Target, a tRNA-specific adenosine deaminase from unclassified Bdellovibrionales (possibly one domain of it): MNSDFYYMQLALKEAQTAYSINEVPVGVVVVDSKNLIICKSHNVRERNFSIFGHAELDAIDFISKNNKSWRLCDYTFYVTLEPCIMCMAALISARIKRLVFGAYDSKGGAISLGYNFSKDHRLNHSFPIVGGLIEDDCGALLRDFFKSKRK

Starting design, an 87-residue minibinder: MSKELLEFMEEVIREEAKKYGFSDEEIEEIVKEGKEYVKEYVKEFMKKYKKPHIISNEPPFTPEIYARVVVNSGVMFFFEELLKRRQ

Predicted complex (target, then binder):
């Protein structure tokens, strides 16, 4: 049963949490093959003083350590913003099952910048990618956040 | 909303209620309430959001597939709210 909009709306709630603590509002929800939520995460880069403080990377790390395995091949990732190059490479390396994202990132998104690794046949792993889920809400939250920082 | 989508909606709600172990009497009340909740969810969702985009390795969203995914999502929210109220 495909409930992609439910899980993306939950990821949006995680993004709203990041907003409330002055972090870039990006949220992640990870679901297993039985539709169980395994992880909810949000951006914490400023709080942790780390370029690696992306919601996707925190989710990969958390699940890998809990499973005692780097292979995440049963998991669907719901991300409110198109992953950057770093995060896309991590998702590929973790061998995830499927990626679903909300808003496109014209400035930093791997796909928008022309690095669609799922179409690179030299790589040993690819996965289904769907974008634009509740795109207007995901995008509006980000635009509002950056407007609030220019004052 | 089409008769076919309403029948699908009822089936999904009923199947989900069975997974939580509700009695047959409870299931009929849940289906009645759930249909109203999910119908409103679908109506508001379709007004607000656009269809997603297939980037790679996934079949396209037909109108029927899209509507069913919205229904499924509404059912998930309905049961989340229902279970909260019974605590």
């Amino acid at each position: 049963m495909n409930s992609d909009f439910y899980y993306m709306q939950l990821a949006l709630k995680e993004a709203q949490t990041a907003y409330s603590i002055n972090e870039v509002p990006v949220g992640v929800v990870v679901v297993d093959s039985k539709n169980l939520i395994i992880c909810k995460s949000h951006n914490v880069r400023e709080r942790n003083f780390s370029i690696f403080g992306h919601a996707e990377l925190d989710a990969i790390d958390f699940i890998s350590k809990n499973n005692k395995s780097w292979r995440l091949c049963d998991y669907t990732f719901y991300v409110t913003l198109e992953p950057c190059i770093m995060c896309m490479a991590a998702l590929i390396s973790a061998r995830i099952k499927r990626l679903v994202f909300g808003a496109y990132d014209s400035k930093g998104g791997a796909i928008s910048l022309g690095y669609n690794f799922s179409k690179d046949h030299r790589l040993n792993h690819s996965f289904p990618i769907v974008g634009g889920l509740i795109e207007d809400d995901c995008g509006a939250l980000l635009r509002d956040f950056f407007k609030s920082k220019r004052k | 909303m089409s008769k076919e989508l309403l029948e699908f909606m009822e089936e999904v709600i009923r199947e989900e209620a069975k997974k939580y172990g509700f009695s047959d009497e409870e299931i009929e009340e849940i289906v009645k309430e759930g249909k109203e909740y999910v119908k409103e969810y679908v109506k508001e969702f379709m007004k607000k959001y656009k269809k997603p985009h297939i980037i790679s390795n996934e079949p396209p969203f037909t109108p029927e597939i899209y509507a069913r995914v919205v229904v499924n999502s509404g059912v998930m929210f309905f049961f989340e709210e229902l279970l909260k109220r019974r605590q």

The site has two main parts. One is the target's N-terminus and the helix that follows, where M1, N2, S3, F5, Y6 and Q9 face mostly the binder's third helix. The other is the edge of a target sheet, where I129 and G131 pair backbone to backbone with a binder strand spanning H53 to S56. Around this edge lie target R98, F101, Y104, I111, P128 and V130, with L133, I134 and D137 further along the chain.

All structures and binding outcomes described here come from computation, and none has been measured. Each variant is built on, and compared with, the working design, meaning the best design up to that point.

## Variant 1: F61L and F77Y

With F61L and F77Y, the modelled interface deteriorates. Binder F61, in a loop, only grazes target V130, and leucine makes no lasting contact. In the third helix, tyrosine at 77 rests against target Y6 and Q9 just as phenylalanine does. These small differences do not explain the decline or show which substitution causes it.

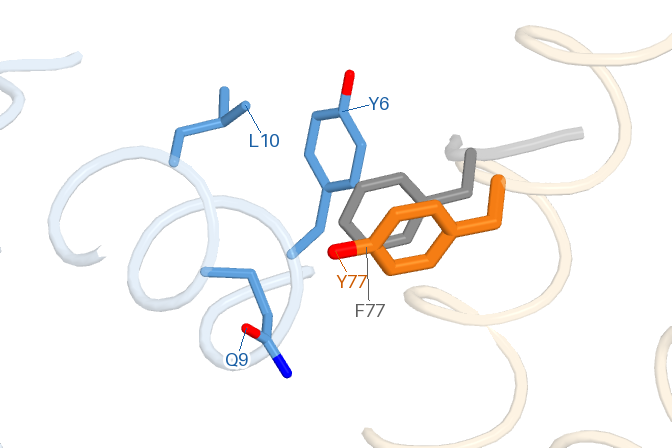
F77Y beside target Y6, Q9 and L10, with the old side chain in gray, the new one in orange and target residues in blue. These views use one predicted model apiece and draw its polar contacts as dashes; some don't hold up in repeat predictions, and the text doesn't count them.

## Variant 2: E58W

The predicted effect of E58W is negative. Binder E58, in the loop after the strand, forms a salt bridge with target R98 and lies against R98, P128 and V130. Tryptophan retains only P128, and the hydrogen bond from binder S56 to target S118 also disappears. A large neutral ring appears to be a poor replacement for a carboxylate next to this arginine.

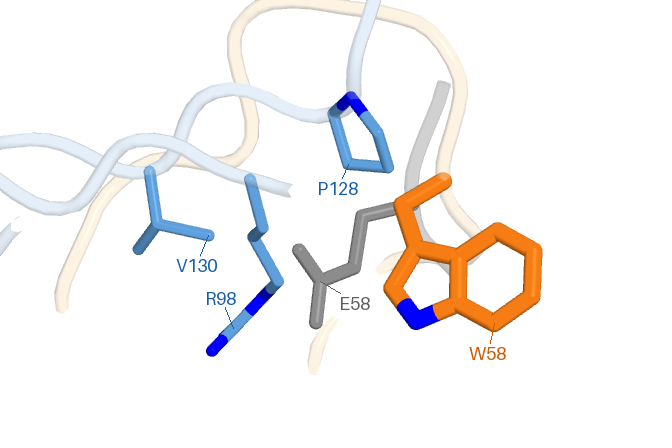
E58W with target R98, P128 and V130.

## Variant 3: N57M, E58D and F77Y

Combining N57M, E58D and F77Y is predicted to be very harmful. Methionine at 57 preserves the contact with target P128, and tyrosine at 77 preserves those with target Y6 and Q9. Aspartate at 58, however, loses the salt bridge to target R98 and hardly reaches P128, while binder I54 leaves target V130. Aspartate has the same charge as glutamate but is one methylene shorter, so reach may matter, although this variant does not isolate it.

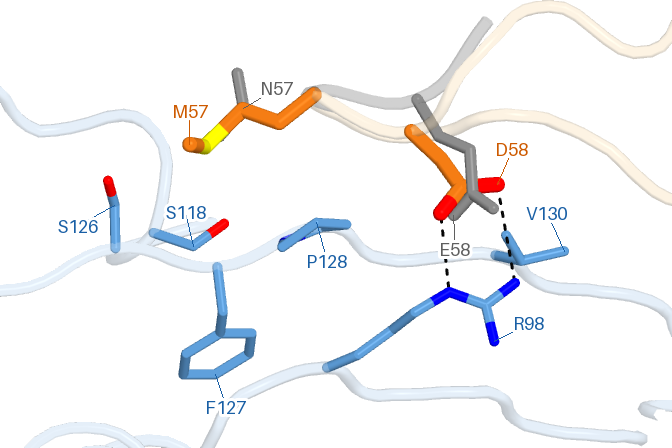
N57M and E58D with target R98, S126, F127, P128 and V130.

## Variant 4: E16D

E16D scores far below the working design. Binder E16, in the first helix, just brushes target M1, and aspartate has no consistent partner. Elsewhere, binder S73 loses its hydrogen bond to the backbone of target F5, and binder P52 loses target V130. The local contacts do not account for so large an effect. Aspartate favors helices less than glutamate does, so an indirect change in the binder's structure is possible.

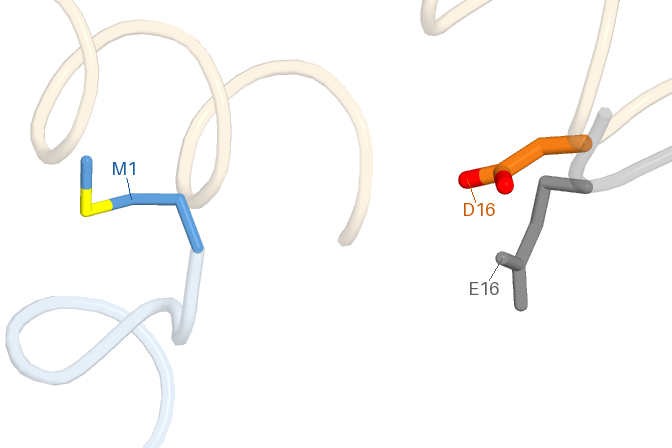
E16D near target M1.

## Variant 5: Y49S, P52L and M76F

Under Y49S, P52L and M76F, the modelled interface deteriorates sharply, and the binder can no longer be placed reliably. In the working design, loop residue Y49 covers target I134 and hydrogen bonds to D137, P52 nestles among target F5, V130 and L133, and M76 meets target M1 and Y6. Removing a ring, freeing a proline-constrained loop and adding bulk to the helix could each contribute.

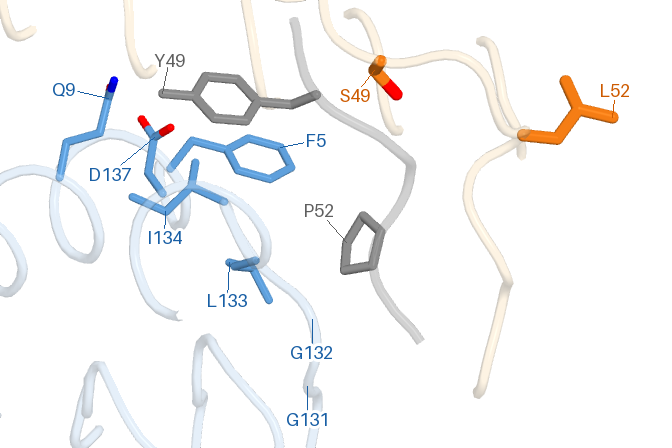
P52L and Y49S near target F5, L133, I134 and D137, with the variant overlaid on the earlier design's pose.

## Variant 6: N72S

N72S is predicted to be helpful. Binder N72, in the third helix, touches target M1, N2 and S3 and hydrogen bonds to the N2 backbone. Serine keeps M1 and S3 and instead makes a hydrogen bond to S3 through the backbone. Binder S73 also engages target S3, and binder V12 reaches target M1, though binder P52 loses target V130. The smaller side chain may let the target's N-terminus settle closer. N72S is carried forward.

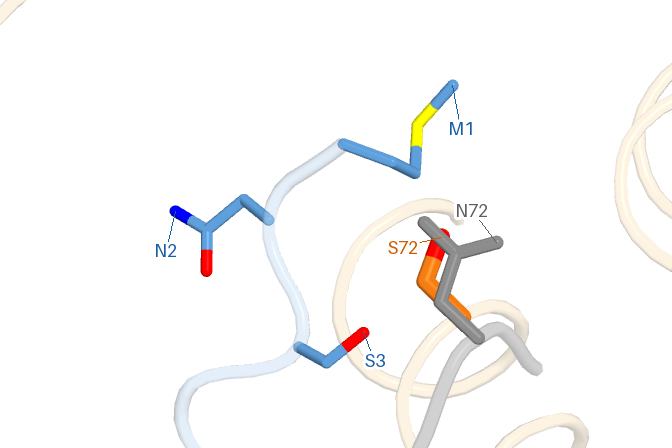
N72S with target M1, N2 and S3.

## Variant 7: F61Y, I65S and M76K

The modelled interface improves with F61Y, I65S and M76K. In the third helix, lysine at 76 adds target S3 to methionine's contact with Y6, and binder E80 gains a hydrogen bond to target Y6. Tyrosine at 61 skims target V130, while position 65 has no stable target contact before or after. A more polar helix face may suit the serine and tyrosine hydroxyls opposite, but the credit cannot be divided. All three substitutions join the working design.

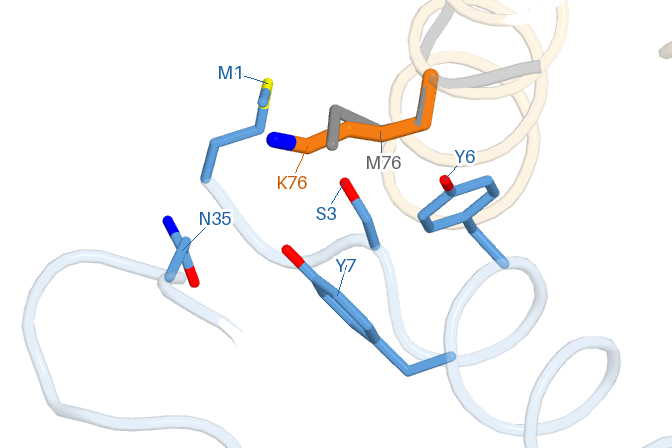
M76K with target M1, S3, Y6, Y7 and N35.

## Variant 8: P60E and K76T

The variant carrying P60E and K76T scores above the working design. Where lysine simply lies against target S3 and Y6, threonine hydrogen bonds to S3 and still contacts Y6. Its hydroxyl and methyl group plausibly suit these polar and aromatic neighbors. Binder I55 gains contact with target V130, and binder E80 now rests on target Y6, which binder S73 leaves. Loop position 60 stays clear of the target, though it could act indirectly. Both substitutions are kept.

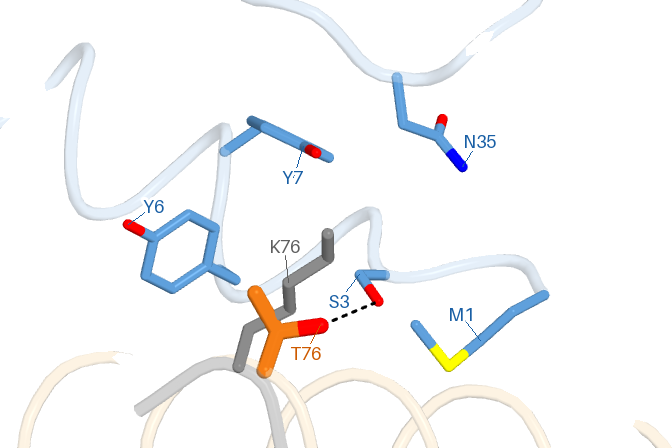
K76T with target M1, S3, Y6, Y7 and N35.

## Variant 9: P52I, I55E and E58R

Together, P52I, I55E and E58R have a strongly negative predicted effect, and no dependable binding arrangement emerges. In the working design, P52 touches target F5 and L133, I55 fills a patch made of target F101, Y104, I111, I129 and V130, and E58 pairs with target R98. In that arrangement, the variant would put a charge in a hydrophobic patch and one arginine beside another, either of which could be costly.

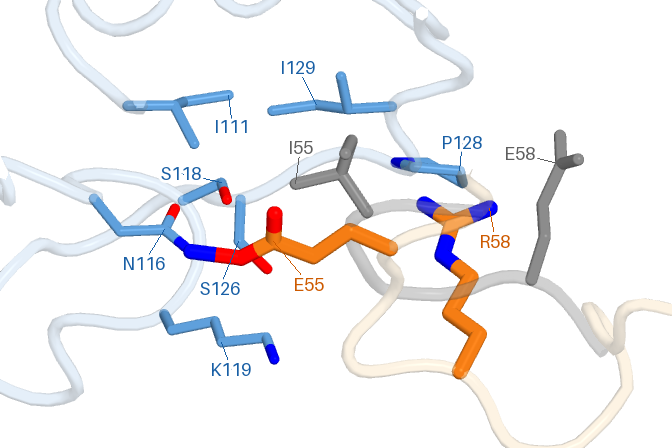
I55E and E58R with target I111, S118, K119, P128 and I129.

## Variant 10: S73K

S73K alone is predicted to be severely harmful, leaving the binder's position uncertain. Binder S73 sits against target S3 and F5 and hydrogen bonds to the F5 backbone at the start of the target helix. Lysine probably does not fit this close approach. Its positive charge is also ill suited to a helix N-terminus, where exposed backbone NH groups favor hydrogen bond acceptors.

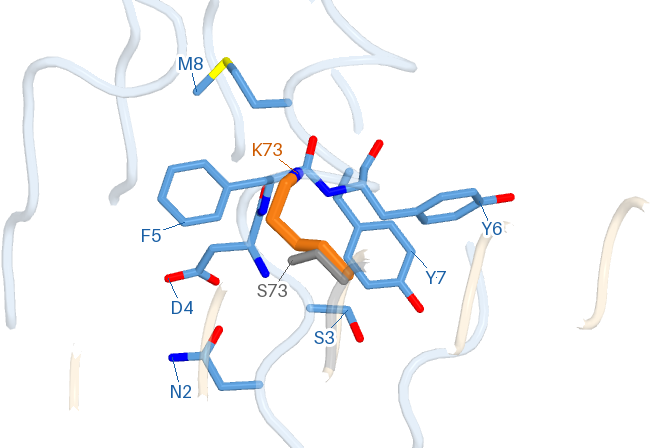
S73K near target S3, D4, F5 and Y6, with the variant overlaid on the earlier design's pose.

## Variant 11: P52F, S56Y and T76F

P52F, S56Y and T76F score well below the working design. On the binder strand, S56 hydrogen bonds to target S118 and pairs with the I129 backbone. Tyrosine loses both interactions and makes only glancing contacts, while binder I54 and I55 leave target V130. Phenylalanine at 52 keeps target L133 but loses F5. Phenylalanine at 76 spreads onto target M1, Y7 and N35 but gives up the S3 hydrogen bond. The added aromatic surface apparently cannot offset the disturbed strand and lost hydrogen bonds.

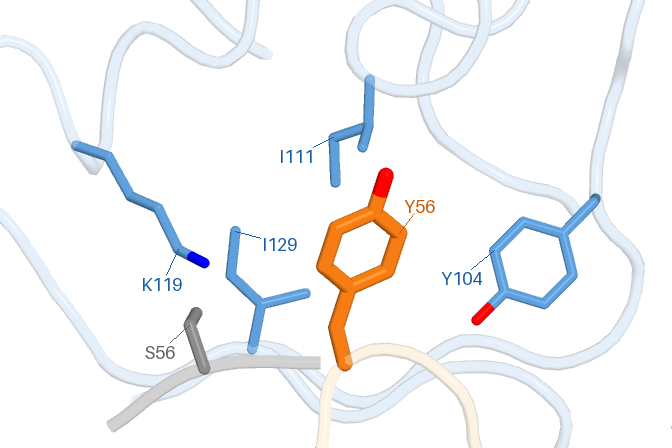
S56Y with target Y104, I111, K119 and I129, with the old binder overlaid on the new pose.

## Variant 12: I54Q and E80D

The predicted effect of I54Q with E80D is negative. Binder I54 lies against target V130, whereas glutamine only skims I129. Nearby, binder H53 loses its hydrogen bond to target Y104. Aspartate at 80 retains both the hydrogen bond and the packing with target Y6. The visible losses therefore point toward the strand substitution, without proving it responsible.

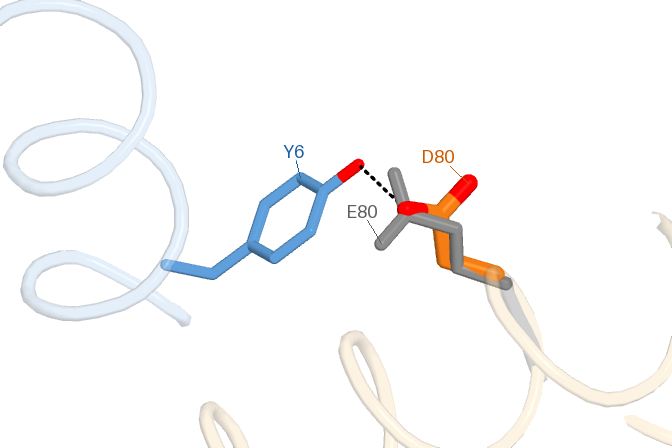
E80D with target Y6.

## Variant 13: I55S

With I55S, the modelled interface deteriorates markedly. Serine maintains the backbone pairing and contact with target I129 and adds a hydrogen bond to Y104, but it loses isoleucine's packing against F101, Y104, I111 and V130. Hydrogen bonds from binder H53 to target Y104 and from binder N57 to target S126 also vanish. This suggests that strand pairing needs the support of a hydrophobic side chain filling the adjacent patch.

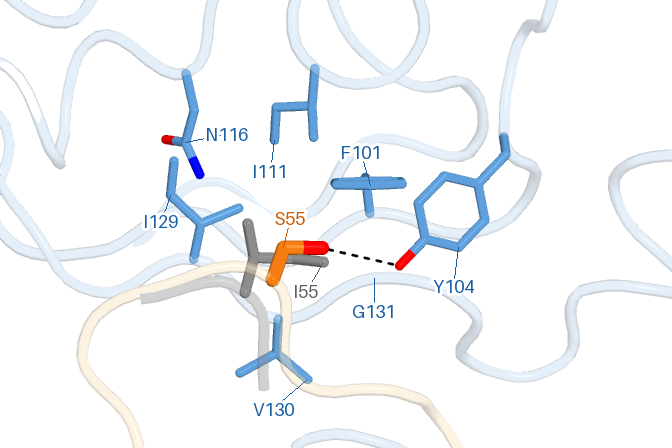
I55S with target F101, Y104, I111, I129 and V130.

## Variant 14: F77R

F77R scores below the working design. Binder F77 lies across target Y6 and Q9, while arginine holds only Y6. New contacts from binder F45 to target I134 and from binder S73 to target Y6 evidently do not compensate. A flat, nonpolar ring seems to cover this face of the target helix better than a flexible, charged chain.

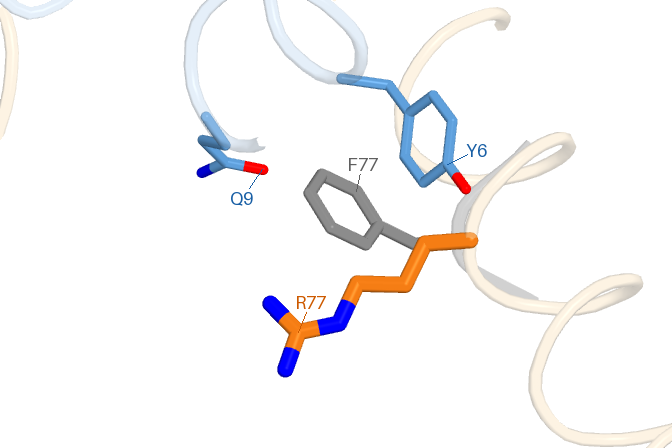
F77R with target Y6 and Q9.

## Variant 15: Y41R and E80S

Y41R and E80S are jointly predicted to be harmful. Binder Y41, in the second helix, is marginally in touch with target F5, and arginine finds no regular partner. Serine at 80 keeps glutamate's interactions with target Y6. More changes elsewhere: binder Y49 gains target F5 and Q9, binder P52 trades target F5 for V130, and binder I54 and I55 lose V130. This rearrangement may underlie the decline, but its source is unclear.

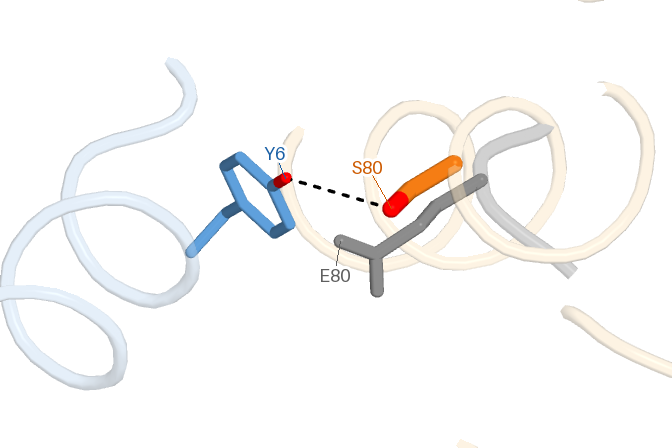
E80S with target Y6.

## Variant 16: E58I and Y66V

The predicted effect of E58I and Y66V is strongly negative, with no trustworthy model of the complex. Isoleucine cannot reproduce the salt bridge from binder E58 to target R98. Valine removes the ring with which binder Y66, in the third helix, meets target F5. Both parts of the site are thus probably weakened at once.

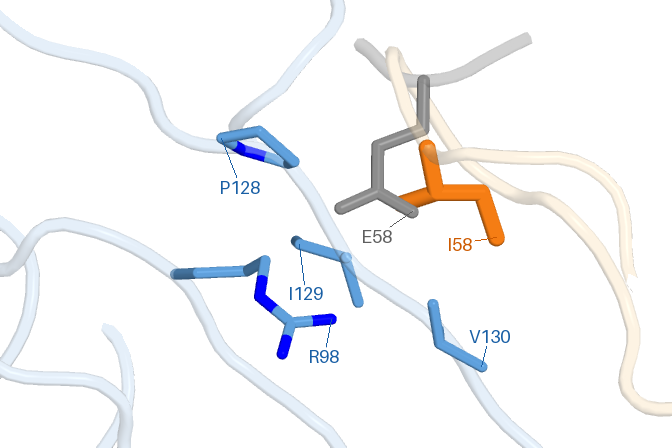
E58I with target R98, P128, I129 and V130.

## Variant 17: I54L and V69I

The pair I54L and V69I scores far below the working design. Isoleucine at 69 contacts target N2 and F5 as valine does. Leucine at 54, like glutamine earlier, loses target V130 and only grazes I129. Binder N57 also loses its hydrogen bonds to target S126 and the F127 backbone. Since leucine is hydrophobic too, the strand may depend on isoleucine's β-branched shape, although extra bulk at 69 could contribute.

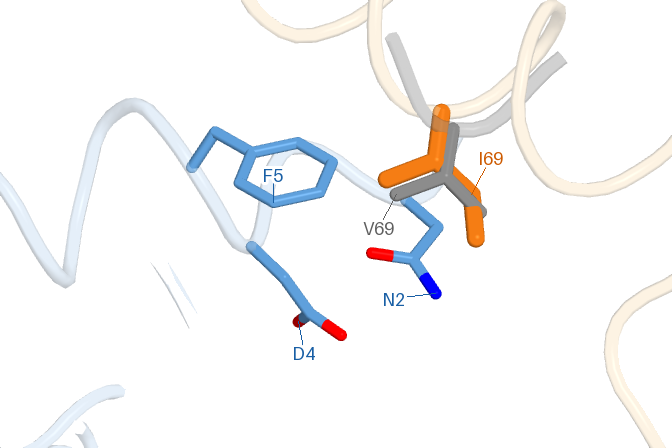
V69I with target N2, D4 and F5.

## Variant 18: Y49S, H53K and E80P

With Y49S, H53K and E80P, the modelled interface deteriorates. Serine at 49 releases target I134 and D137, and binder K48 loses its salt bridge to D137, although binder K50 gains one to target D136. Lysine at 53 keeps the backbone pairing with target G131 but lacks histidine's contacts with Y104. Proline at 80 forfeits the hydrogen bond to target Y6 and may distort the helix. Any of these losses could matter.

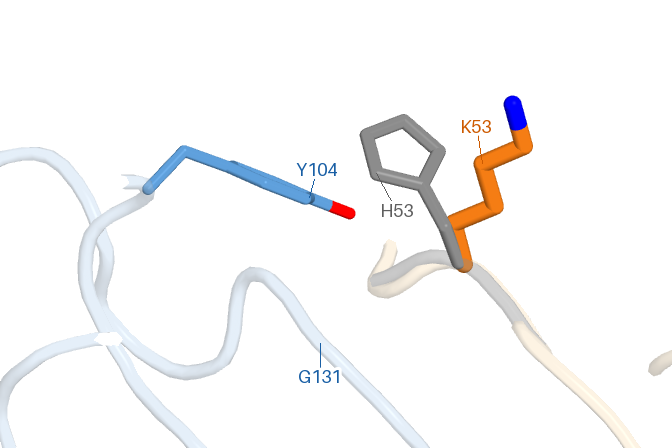
H53K with target Y104 and G131.

## The final design and the target's preferences

The best design overall is variant 8, which differs from the start by P60E, F61Y, I65S, N72S and M76T. It scores far above the starting design, and its interface is predicted with confidence.

Final sequence: MSKELLEFMEEVIREEAKKYGFSDEEIEEIVKEGKEYVKEYVKEFMKKYKKPHIISNEPEYTPESYARVVVSSGVTFFFEELLKRRQ

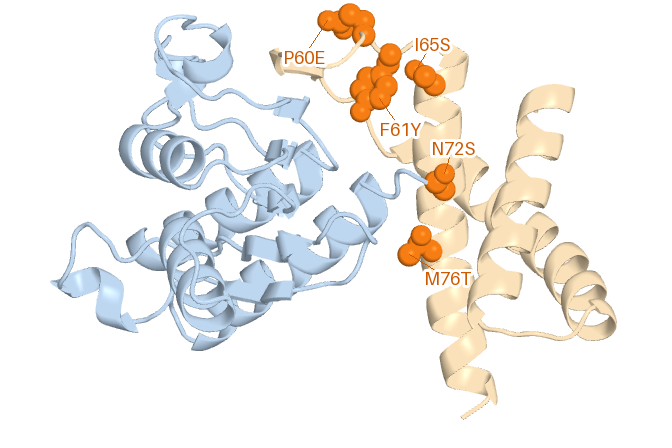
The whole final complex, with the target in pale blue, the binder in pale orange and side chains that differ from the start as orange spheres.

At the sheet edge, the predictions favor a binder strand paired with target I129 and G131. Binder position 55 needs a hydrophobic side chain such as isoleucine for the patch around target F101, Y104 and I111. Position 58 favors glutamate, with the charge and length to reach target R98. Evidence from combined substitutions also supports keeping binder H53 against target Y104, I54 against V130 and a small S56 beside S118.

At the target's N-terminal helix, the predictions favor small hydroxyl-bearing residues: serine at binder 72 and 73 and, less conclusively, threonine at 76. Larger side chains surround them, with binder Y66, V69 and V70 on target F5, binder F77 on target Y6 and Q9, and binder E80 hydrogen bonded to Y6. Binder K48, Y49 and P52 complete the interface around target L133, I134 and D137.

The predictions argue against a long cationic side chain at binder 73 or 77, a polar one at 55, loss of the glutamate at 58, and bulk that disrupts strand pairing. Even conservative changes at the margins deserve caution, as the large predicted cost of E16D shows.